# An antibody Fv against ribosomal protein bS16

The binder covered a broad face of bacterial small ribosomal subunit protein bS16, spanning arginine-rich strands and loops, an aromatic patch and the start of a helix.

Target: MAVRIRFARHGRKKSPFYRLVVADSRSPRDGKFIELIGTYNPMTDPAELKVNEERALYWLKQGATPSDTARAVLKKTGVWEKFEAEKA

Starting design: VH: QVQLVQSGAEMKKPGSSVKVSCKASGGSVGDFKTDWVRQAPGQGLEWMGGIFPIFDLLKYAEKFQGRLTITADRATNTAYMELSSLRFEDTAIYYCARSDGDDYSEIVFAYWGQGTLVTVSS VL: DIVMTQSPLSLPVTPGEPASISCRSNQSLQDRSGVSYLNWYLQRPGQSPQVLIYFVSYRLPGVPDRFSGSGSGTDFTLKISRVEAEDVGVYYCMQMTQYPYTFGPGTKVDIK

Co-folded model of the target and the binder:
Amino acid sequence: MAVRIRFARHGRKKSPFYRLVVADSRSPRDGKFIELIGTYNPMTDPAELKVNEERALYWLKQGATPSDTARAVLKKTGVWEKFEAEKA
Amino acid sequence: QVQLVQSGAEMKKPGSSVKVSCKASGGSVGDFKTDWVRQAPGQGLEWMGGIFPIFDLLKYAEKFQGRLTITADRATNTAYMELSSLRFEDTAIYYCARSDGDDYSEIVFAYWGQGTLVTVSS
Amino acid sequence: DIVMTQSPLSLPVTPGEPASISCRSNQSLQDRSGVSYLNWYLQRPGQSPQVLIYFVSYRLPGVPDRFSGSGSGTDFTLKISRVEAEDVGVYYCMQMTQYPYTFGPGTKVDIK
Repeated sequence: MAVRIRFARHGRKKSPFYRLVVADSRSPRDGKFIELIGTYNPMTDPAELKVNEERALYWLKQGATPSDTARAVLKKTGVWEKFEAEKA
Repeated sequence: QVQLVQSGAEMKKPGSSVKVSCKASGGSVGDFKTDWVRQAPGQGLEWMGGIFPIFDLLKYAEKFQGRLTITADRATNTAYMELSSLRFEDTAIYYCARSDGDDYSEIVFAYWGQGTLVTVSS
Repeated sequence: DIVMTQSPLSLPVTPGEPASISCRSNQSLQDRSGVSYLNWYLQRPGQSPQVLIYFVSYRLPGVPDRFSGSGSGTDFTLKISRVEAEDVGVYYCMQMTQYPYTFGPGTKVDIK
């Protein structure tokens, strides 16, 4: 299964709230996702970012490809560095 | 439907700068990735860079590094590109584009501005 | 940088006939899961580009099914099963696998 780790916009037009999700790369049309692995609320100060490290590492090890924004977030939280260190 | 409206054509001299604006008909400029693509007369498309403000994502093609500045202004809900030290080969149509929508986020340029002709001549 | 090439650069067609456009990259466009980040755009005369196909083969809503994409890795094809007058323009393939994003040189489809 080809999967991406990406943000999905959840909030309203003036109050954005993002979910960090694992989704099938081939079917973005439905907006469906396989698993919620984090949230990003840019409206707080500081911005609130939550990532489930264990689930993110699991999907990265299964070959999921993060989008540019997801990769930036995974690097900011240290998950990407941990994934790279554990890769054989 | 999202409309991207760009500022008008510009005539510039070599060595000067140009600033092109791109305004969307809806949504906050901070909540969308905006990319800039140019097209020299009779030639193909060239990606220049892009910005996604709420994710602090800002990328430039290396050939424009040092001359290109991409910004977004929430007060005017407008994205901008500024290209300095203009040369004759910078004569082109400059487009803004957005990868918008939940289903196509970051993977396509779904919406394009009408283009802004910048002519560099002495 | 990933260099994209297209063949042919000029493609005169008769309406009702098929057309085929080749796109090649000098590096694999596949991500870690085997998905190629290859999109196709059409620029009609005097217009801004518009996206037709993403991820090699997926049509955007509203794109006619006479357009189909195929390929993987480094070799990709866009086919038009029956060319119509409105299909005239320049077709660009584009990679989004890595920065800087790059386009092919374009294939001009025109009526004979």

Every structure and outcome here was computed, and none was measured. Antibody residues are labelled heavy-chain or light-chain and numbered sequentially along each chain; unlabelled residues belong to the target.

## The aromatic patch and the surrounding loops

The first step, heavy-chain F55W, replaced a CDR-H2 phenylalanine lying against Phe7, Tyr18, Tyr40 and Thr69. It ranked far worse than the starting design, and no reliable complex emerged. The larger indole probably did not fit among these side chains.

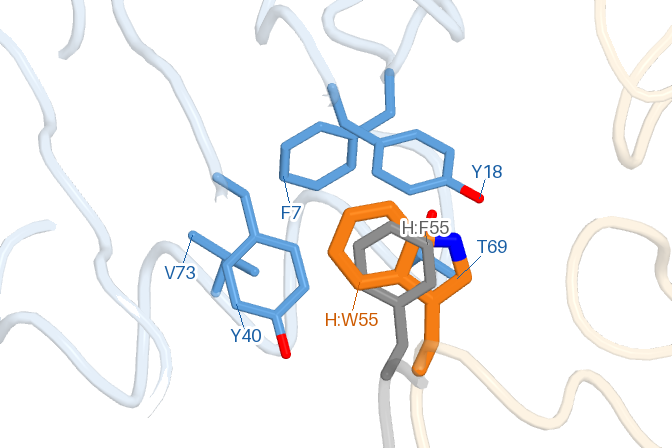
Heavy-chain F55W beside Phe7, Tyr18, Tyr40, Thr69 and Val73, with the old side chain gray, the new one orange and target residues blue. These views use one predicted model apiece and draw its polar contacts as dashes; a bond that most other predictions lack is treated as absent in the text.

The next step combined heavy-chain G101P/S105H with light-chain V35E. The glycine had no steady contact, the serine grazed Arg4, and the valine grazed Ala2 and Ser25. The ranking was essentially unchanged, and the starting design was kept. The histidine packed against Arg4 and hydrogen-bonded to Arg6 and the Ser25 backbone, while the proline and glutamate made only glancing contact. Heavy-chain Asp31 lost its salt bridge to Arg9, which may have offset the gains.

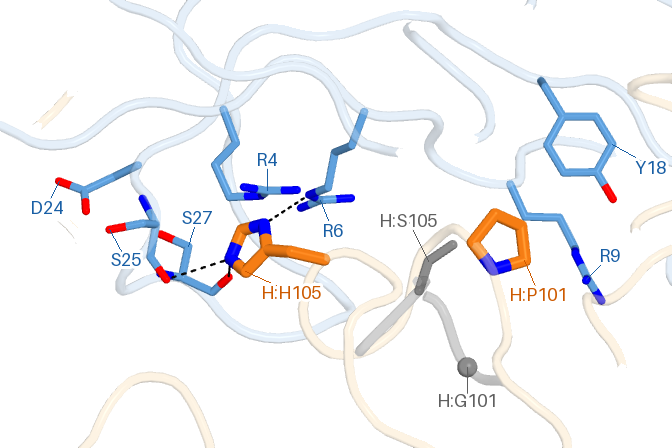
Heavy-chain G101P/S105H near Arg4, Arg6, Tyr18 and Ser25, with the old binder laid onto the new pose.

Heavy-chain L57H/D103M was then paired with light-chain R32Y/Y37H. The leucine had rested on Asp68 and Thr69, the aspartate on Pro28 and Arg29, and the tyrosine lightly on Arg4 and Thr65. The arginine had hydrogen-bonded to the backbone of Leu60 and Ala64. The set came out behind in the prediction, with no dependable pose to show which replacement was responsible.

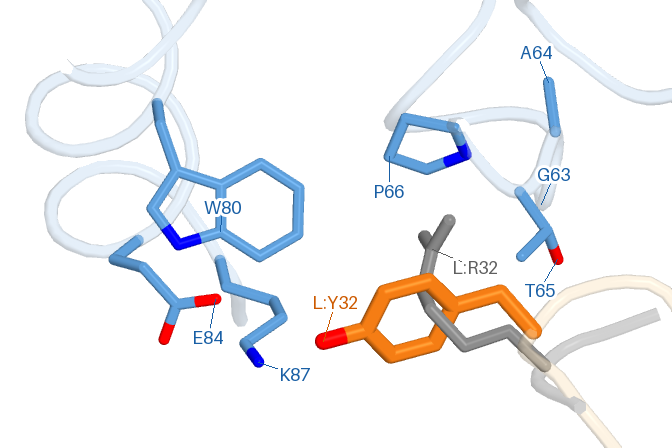
Light-chain R32Y near Gly63, Ala64, Thr65 and Pro66.

Heavy-chain D31E/D103S with light-chain R32S changed two of those positions again, along with the aspartate that paired with Arg9. The calculation strongly disfavored this step and could not place the binder with confidence. Losing the arginine's backbone bonds was one plausible cause among several.

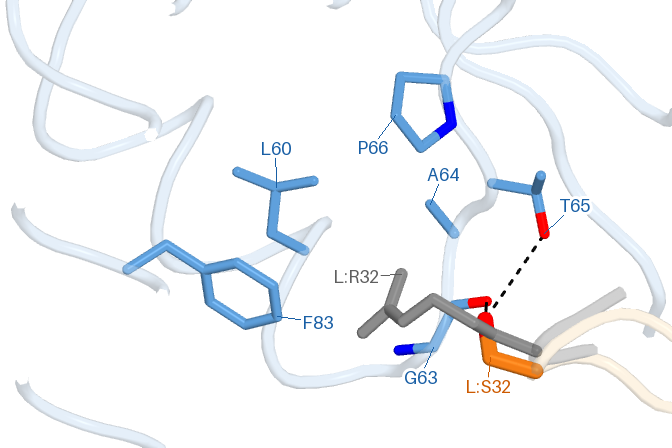
Light-chain R32S near Leu60, Ala64 and Phe83.

Heavy-chain V29Q/I54L came next, with light-chain Y58M. The valine had no steady contact, the isoleucine lay against Tyr18 and Pro42, and the tyrosine packed on Arg26 and bonded to its backbone. This combination ranked better and became the best design so far. The leucine preserved the packing and a backbone hydrogen bond with Tyr40, the methionine kept only the packing on Arg26, and the glutamine brushed Lys13 and Lys14. Heavy-chain Ser105 gained a backbone bond with Arg4, but no single change clearly explained the gain.

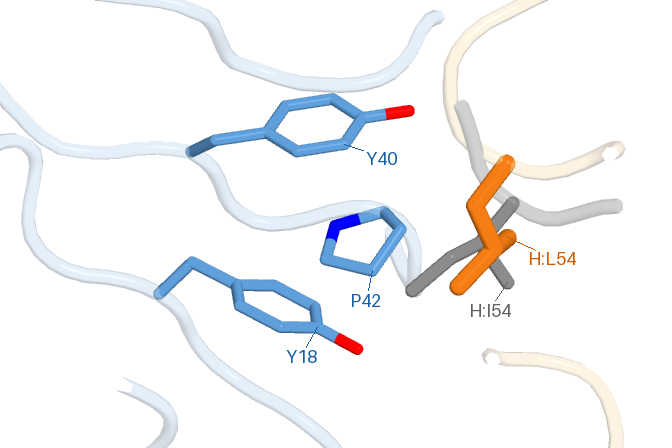
Heavy-chain I54L beside Tyr18, Tyr40 and Pro42.

## CDR-L1 and the target's N-terminal region

Light-chain Y37L replaced the tyrosine that skimmed Arg4 and Thr65. The calculation neither favored nor disfavored it, and it was not retained. The leucine still skimmed Arg4, suggesting that the ring contributed little in this design.

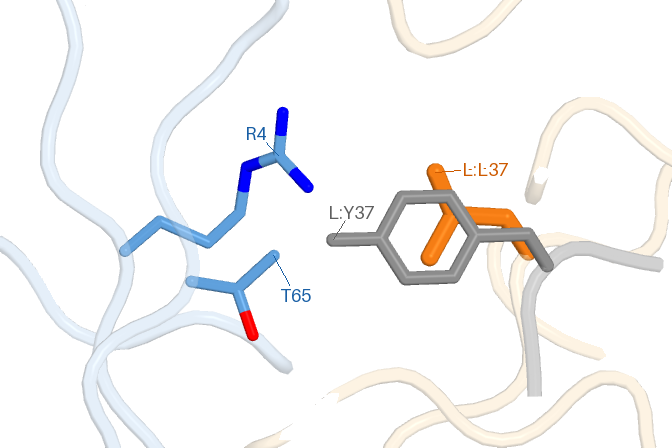
Light-chain Y37L near Arg4 and Thr65.

Light-chain S33P altered a serine packed against Ala2. The design fell far behind in the prediction and had no trustworthy pose. Proline restricts the backbone and lacks an amide hydrogen, so it may have distorted the loop next to light-chain Arg32.

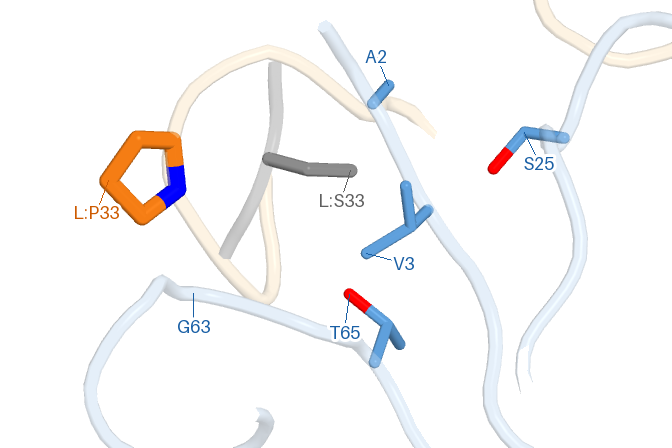
Light-chain S33P near Ala2, Val3 and Thr65.

Light-chain V35E returned on its own, replacing the valine at the edge of Ala2 and Ser25. It was favored by the calculation and carried forward. The glutamate packed on Ala2, hydrogen-bonded to Ser25 and formed a salt bridge with Arg26. A carboxylate evidently suited this basic loop, although the same replacement had not made these bonds in the second step, so the surrounding residues probably mattered.

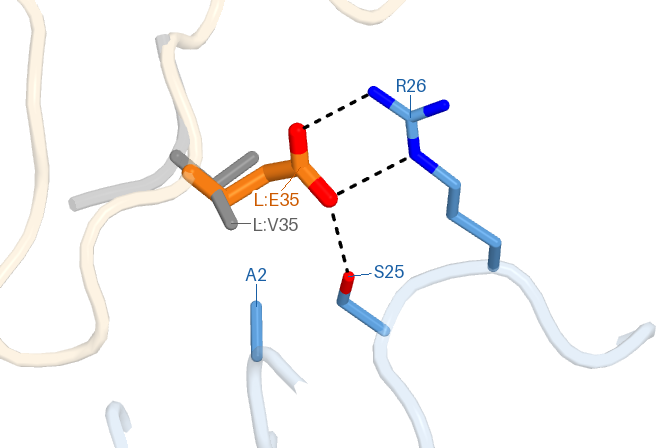
Light-chain V35E beside Ala2, Ser25 and Arg26.

## The CDR-H2 tip and the light-chain contacts

Heavy-chain L54F/F55S/S105T was joined by light-chain R32W. The leucine and phenylalanine had covered the aromatic patch, the serine had met Arg4 and Arg29, and the arginine had bonded to the backbone at Leu60, Ala64 and Thr65. The result ranked far worse, without a credible complex. Stripping the ring from the patch while removing the arginine's hydrogen-bond donors was probably costly, though the effects could not be separated.

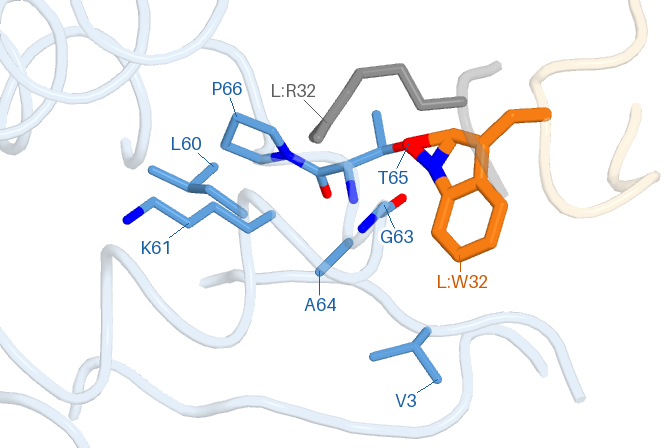
Light-chain R32W near Leu60, Gly63, Ala64 and Thr65.

Heavy-chain F55I with light-chain R32S/Y99R revisited that phenylalanine and arginine and replaced a tyrosine hydrogen-bonded to Asp68. This step was heavily disfavored. The isoleucine retained only Thr69, and the serine bonded to Gly63 and Thr65 but lost Leu60, Ala64 and Phe83. The new arginine formed a salt bridge with Asp68, which apparently could not make up for those losses.

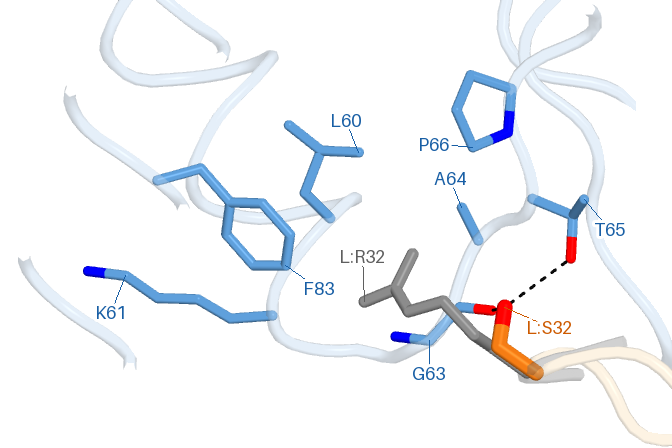
Light-chain R32S near Leu60, Gly63, Thr65 and Phe83.

The following step combined heavy-chain L54K/D100Y/S105L with light-chain S33T. The leucine had packed on Tyr18 and Pro42, the aspartate had paired with Arg29, the heavy-chain serine had met Arg4 and Arg29, and the light-chain serine Ala2 and Val3. The design came out far behind, and its placement was uncertain. Adding a positive charge and removing a negative one may have suited this basic surface poorly.

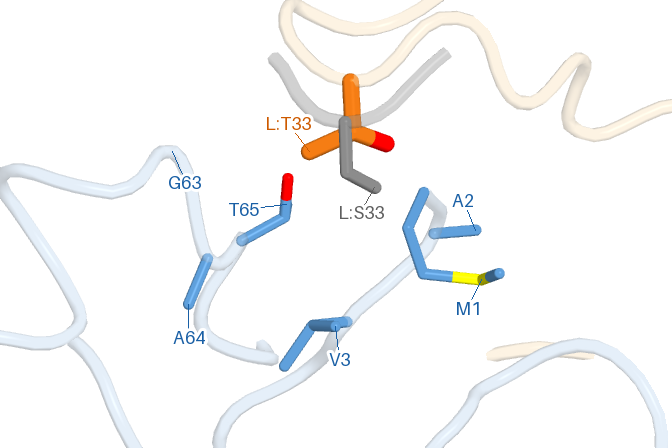
Light-chain S33T near Ala2, Val3 and Thr65.

Light-chain S57L changed a CDR-L2 serine that only brushed Arg26. It ranked worse than the best design so far. The leucine made similarly slight contact, so the contacts did not explain the decline.

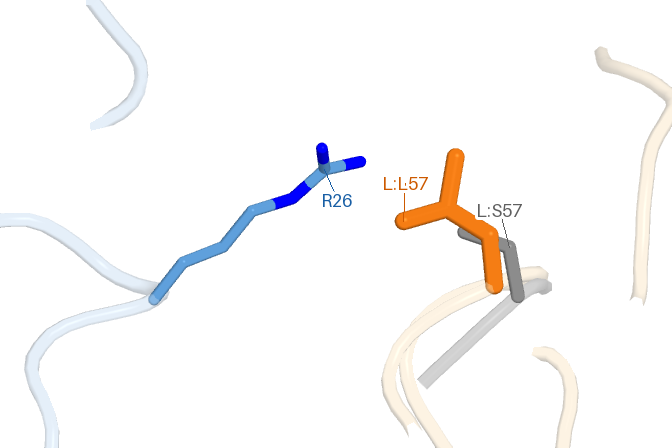
Light-chain S57L beside Arg26.

Heavy-chain L54F alone replaced the leucine lying against Tyr18 and Pro42. The calculation disfavored it. The phenylalanine packed on Tyr40 and Ala47 instead and lost the backbone bond with Tyr40, suggesting that the ring was too bulky to sit where leucine and isoleucine had.

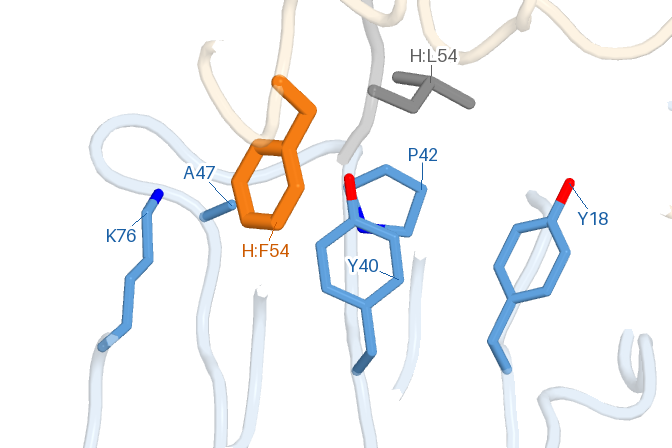
Heavy-chain L54F near Tyr18, Tyr40, Pro42 and Ala47.

## CDR-H1 and the lysine loop

Heavy-chain G27E/G30N/S105H was combined with light-chain M96S. The first glycine and the methionine had no steady contact, the second glycine grazed Arg9, and the serine met Arg4 and Arg29. The set came out ahead in the prediction and was adopted. The glutamate formed a salt bridge with Lys13, the asparagine packed on Lys14, the histidine lay against Arg29, and the new serine stayed clear of the target. Heavy-chain Ser28 gained a backbone bond with Lys14, and heavy-chain Asp31 paired with Arg9. Closer engagement of this basic edge by CDR-H1 was a likely reason, though no replacement was isolated.

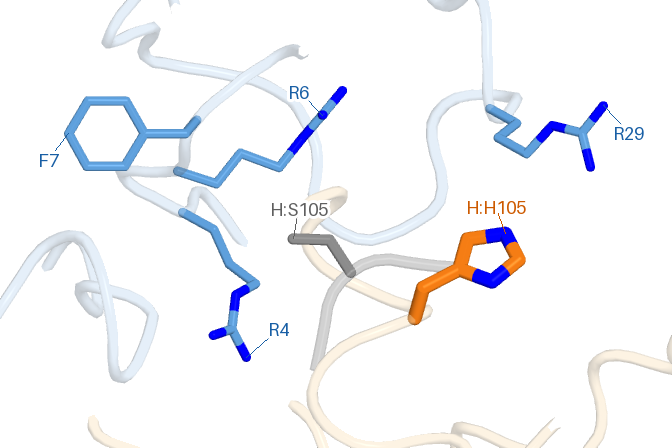
Heavy-chain S105H near Arg4, Arg6, Phe7 and Arg29.

Heavy-chain E27G/D31E with light-chain Y37D replaced the glutamate paired with Lys13, the aspartate contacting Arg9, Pro16 and Tyr18, and the tyrosine now hydrogen-bonded to Arg4. This step ranked far worse. The Lys13 salt bridge disappeared, as did the backbone bond with Lys14. The new glutamate held Arg9 and Tyr18 but lost Pro16, and the new aspartate paired with Arg4. Added charge pairing at Arg4 seemingly did not compensate for the loosened CDR-H1.

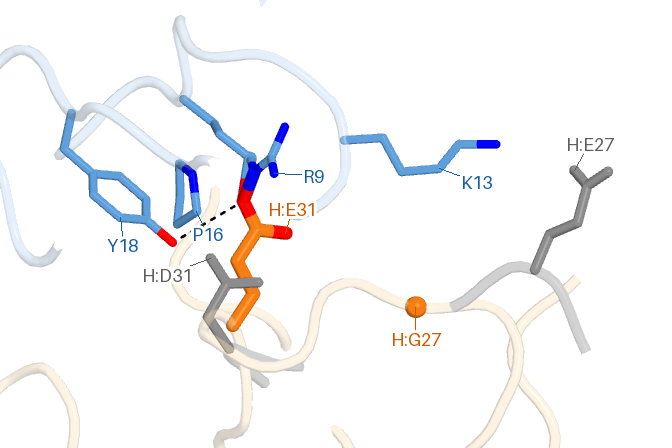
Heavy-chain E27G/D31E near Arg9, Lys13, Pro16 and Tyr18.

## The final interface

The best design overall carried heavy-chain G27E/V29Q/G30N/I54L/S105H and light-chain V35E/Y58M/M96S. It ranked far better than the start, with a confidently predicted interface.

Final design: VH: QVQLVQSGAEMKKPGSSVKVSCKASGESQNDFKTDWVRQAPGQGLEWMGGIFPLFDLLKYAEKFQGRLTITADRATNTAYMELSSLRFEDTAIYYCARSDGDDYHEIVFAYWGQGTLVTVSS VL: DIVMTQSPLSLPVTPGEPASISCRSNQSLQDRSGESYLNWYLQRPGQSPQVLIYFVSMRLPGVPDRFSGSGSGTDFTLKISRVEAEDVGVYYCMQSTQYPYTFGPGTKVDIK

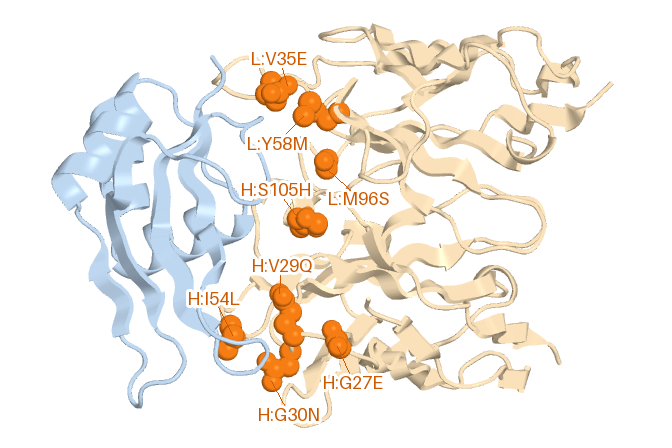
The final complex, with the target pale blue, the binder pale orange and side chains that differ from the start as orange spheres.

The predictions favored a closely fitted hydrophobic CDR-H2 tip, with heavy-chain Phe55 against Phe7, Tyr18 and Tyr40 and an aliphatic heavy-chain Leu54 beside Pro42. Around it, they favored carboxylates facing basic residues: heavy-chain Glu27 at Lys13, heavy-chain Asp31 at Arg9 and light-chain Glu35 at Arg26. Of these, only the last was tested alone.

Light-chain Arg32 supplied long-reaching donors to the Leu60 and Ala64 backbone, and every design lacking it ranked worse, though always with other replacements present. Heavy-chain Glu106 and light-chain Tyr99 and Tyr101 maintained hydrogen bonds at the helix start, from Ser67 to Thr69.

The predictions argued against larger rings at heavy-chain positions 54 and 55, proline at light-chain 33 and leucine at light-chain 57. They also gave no support to adding a salt bridge at the expense of established packing and backbone bonds.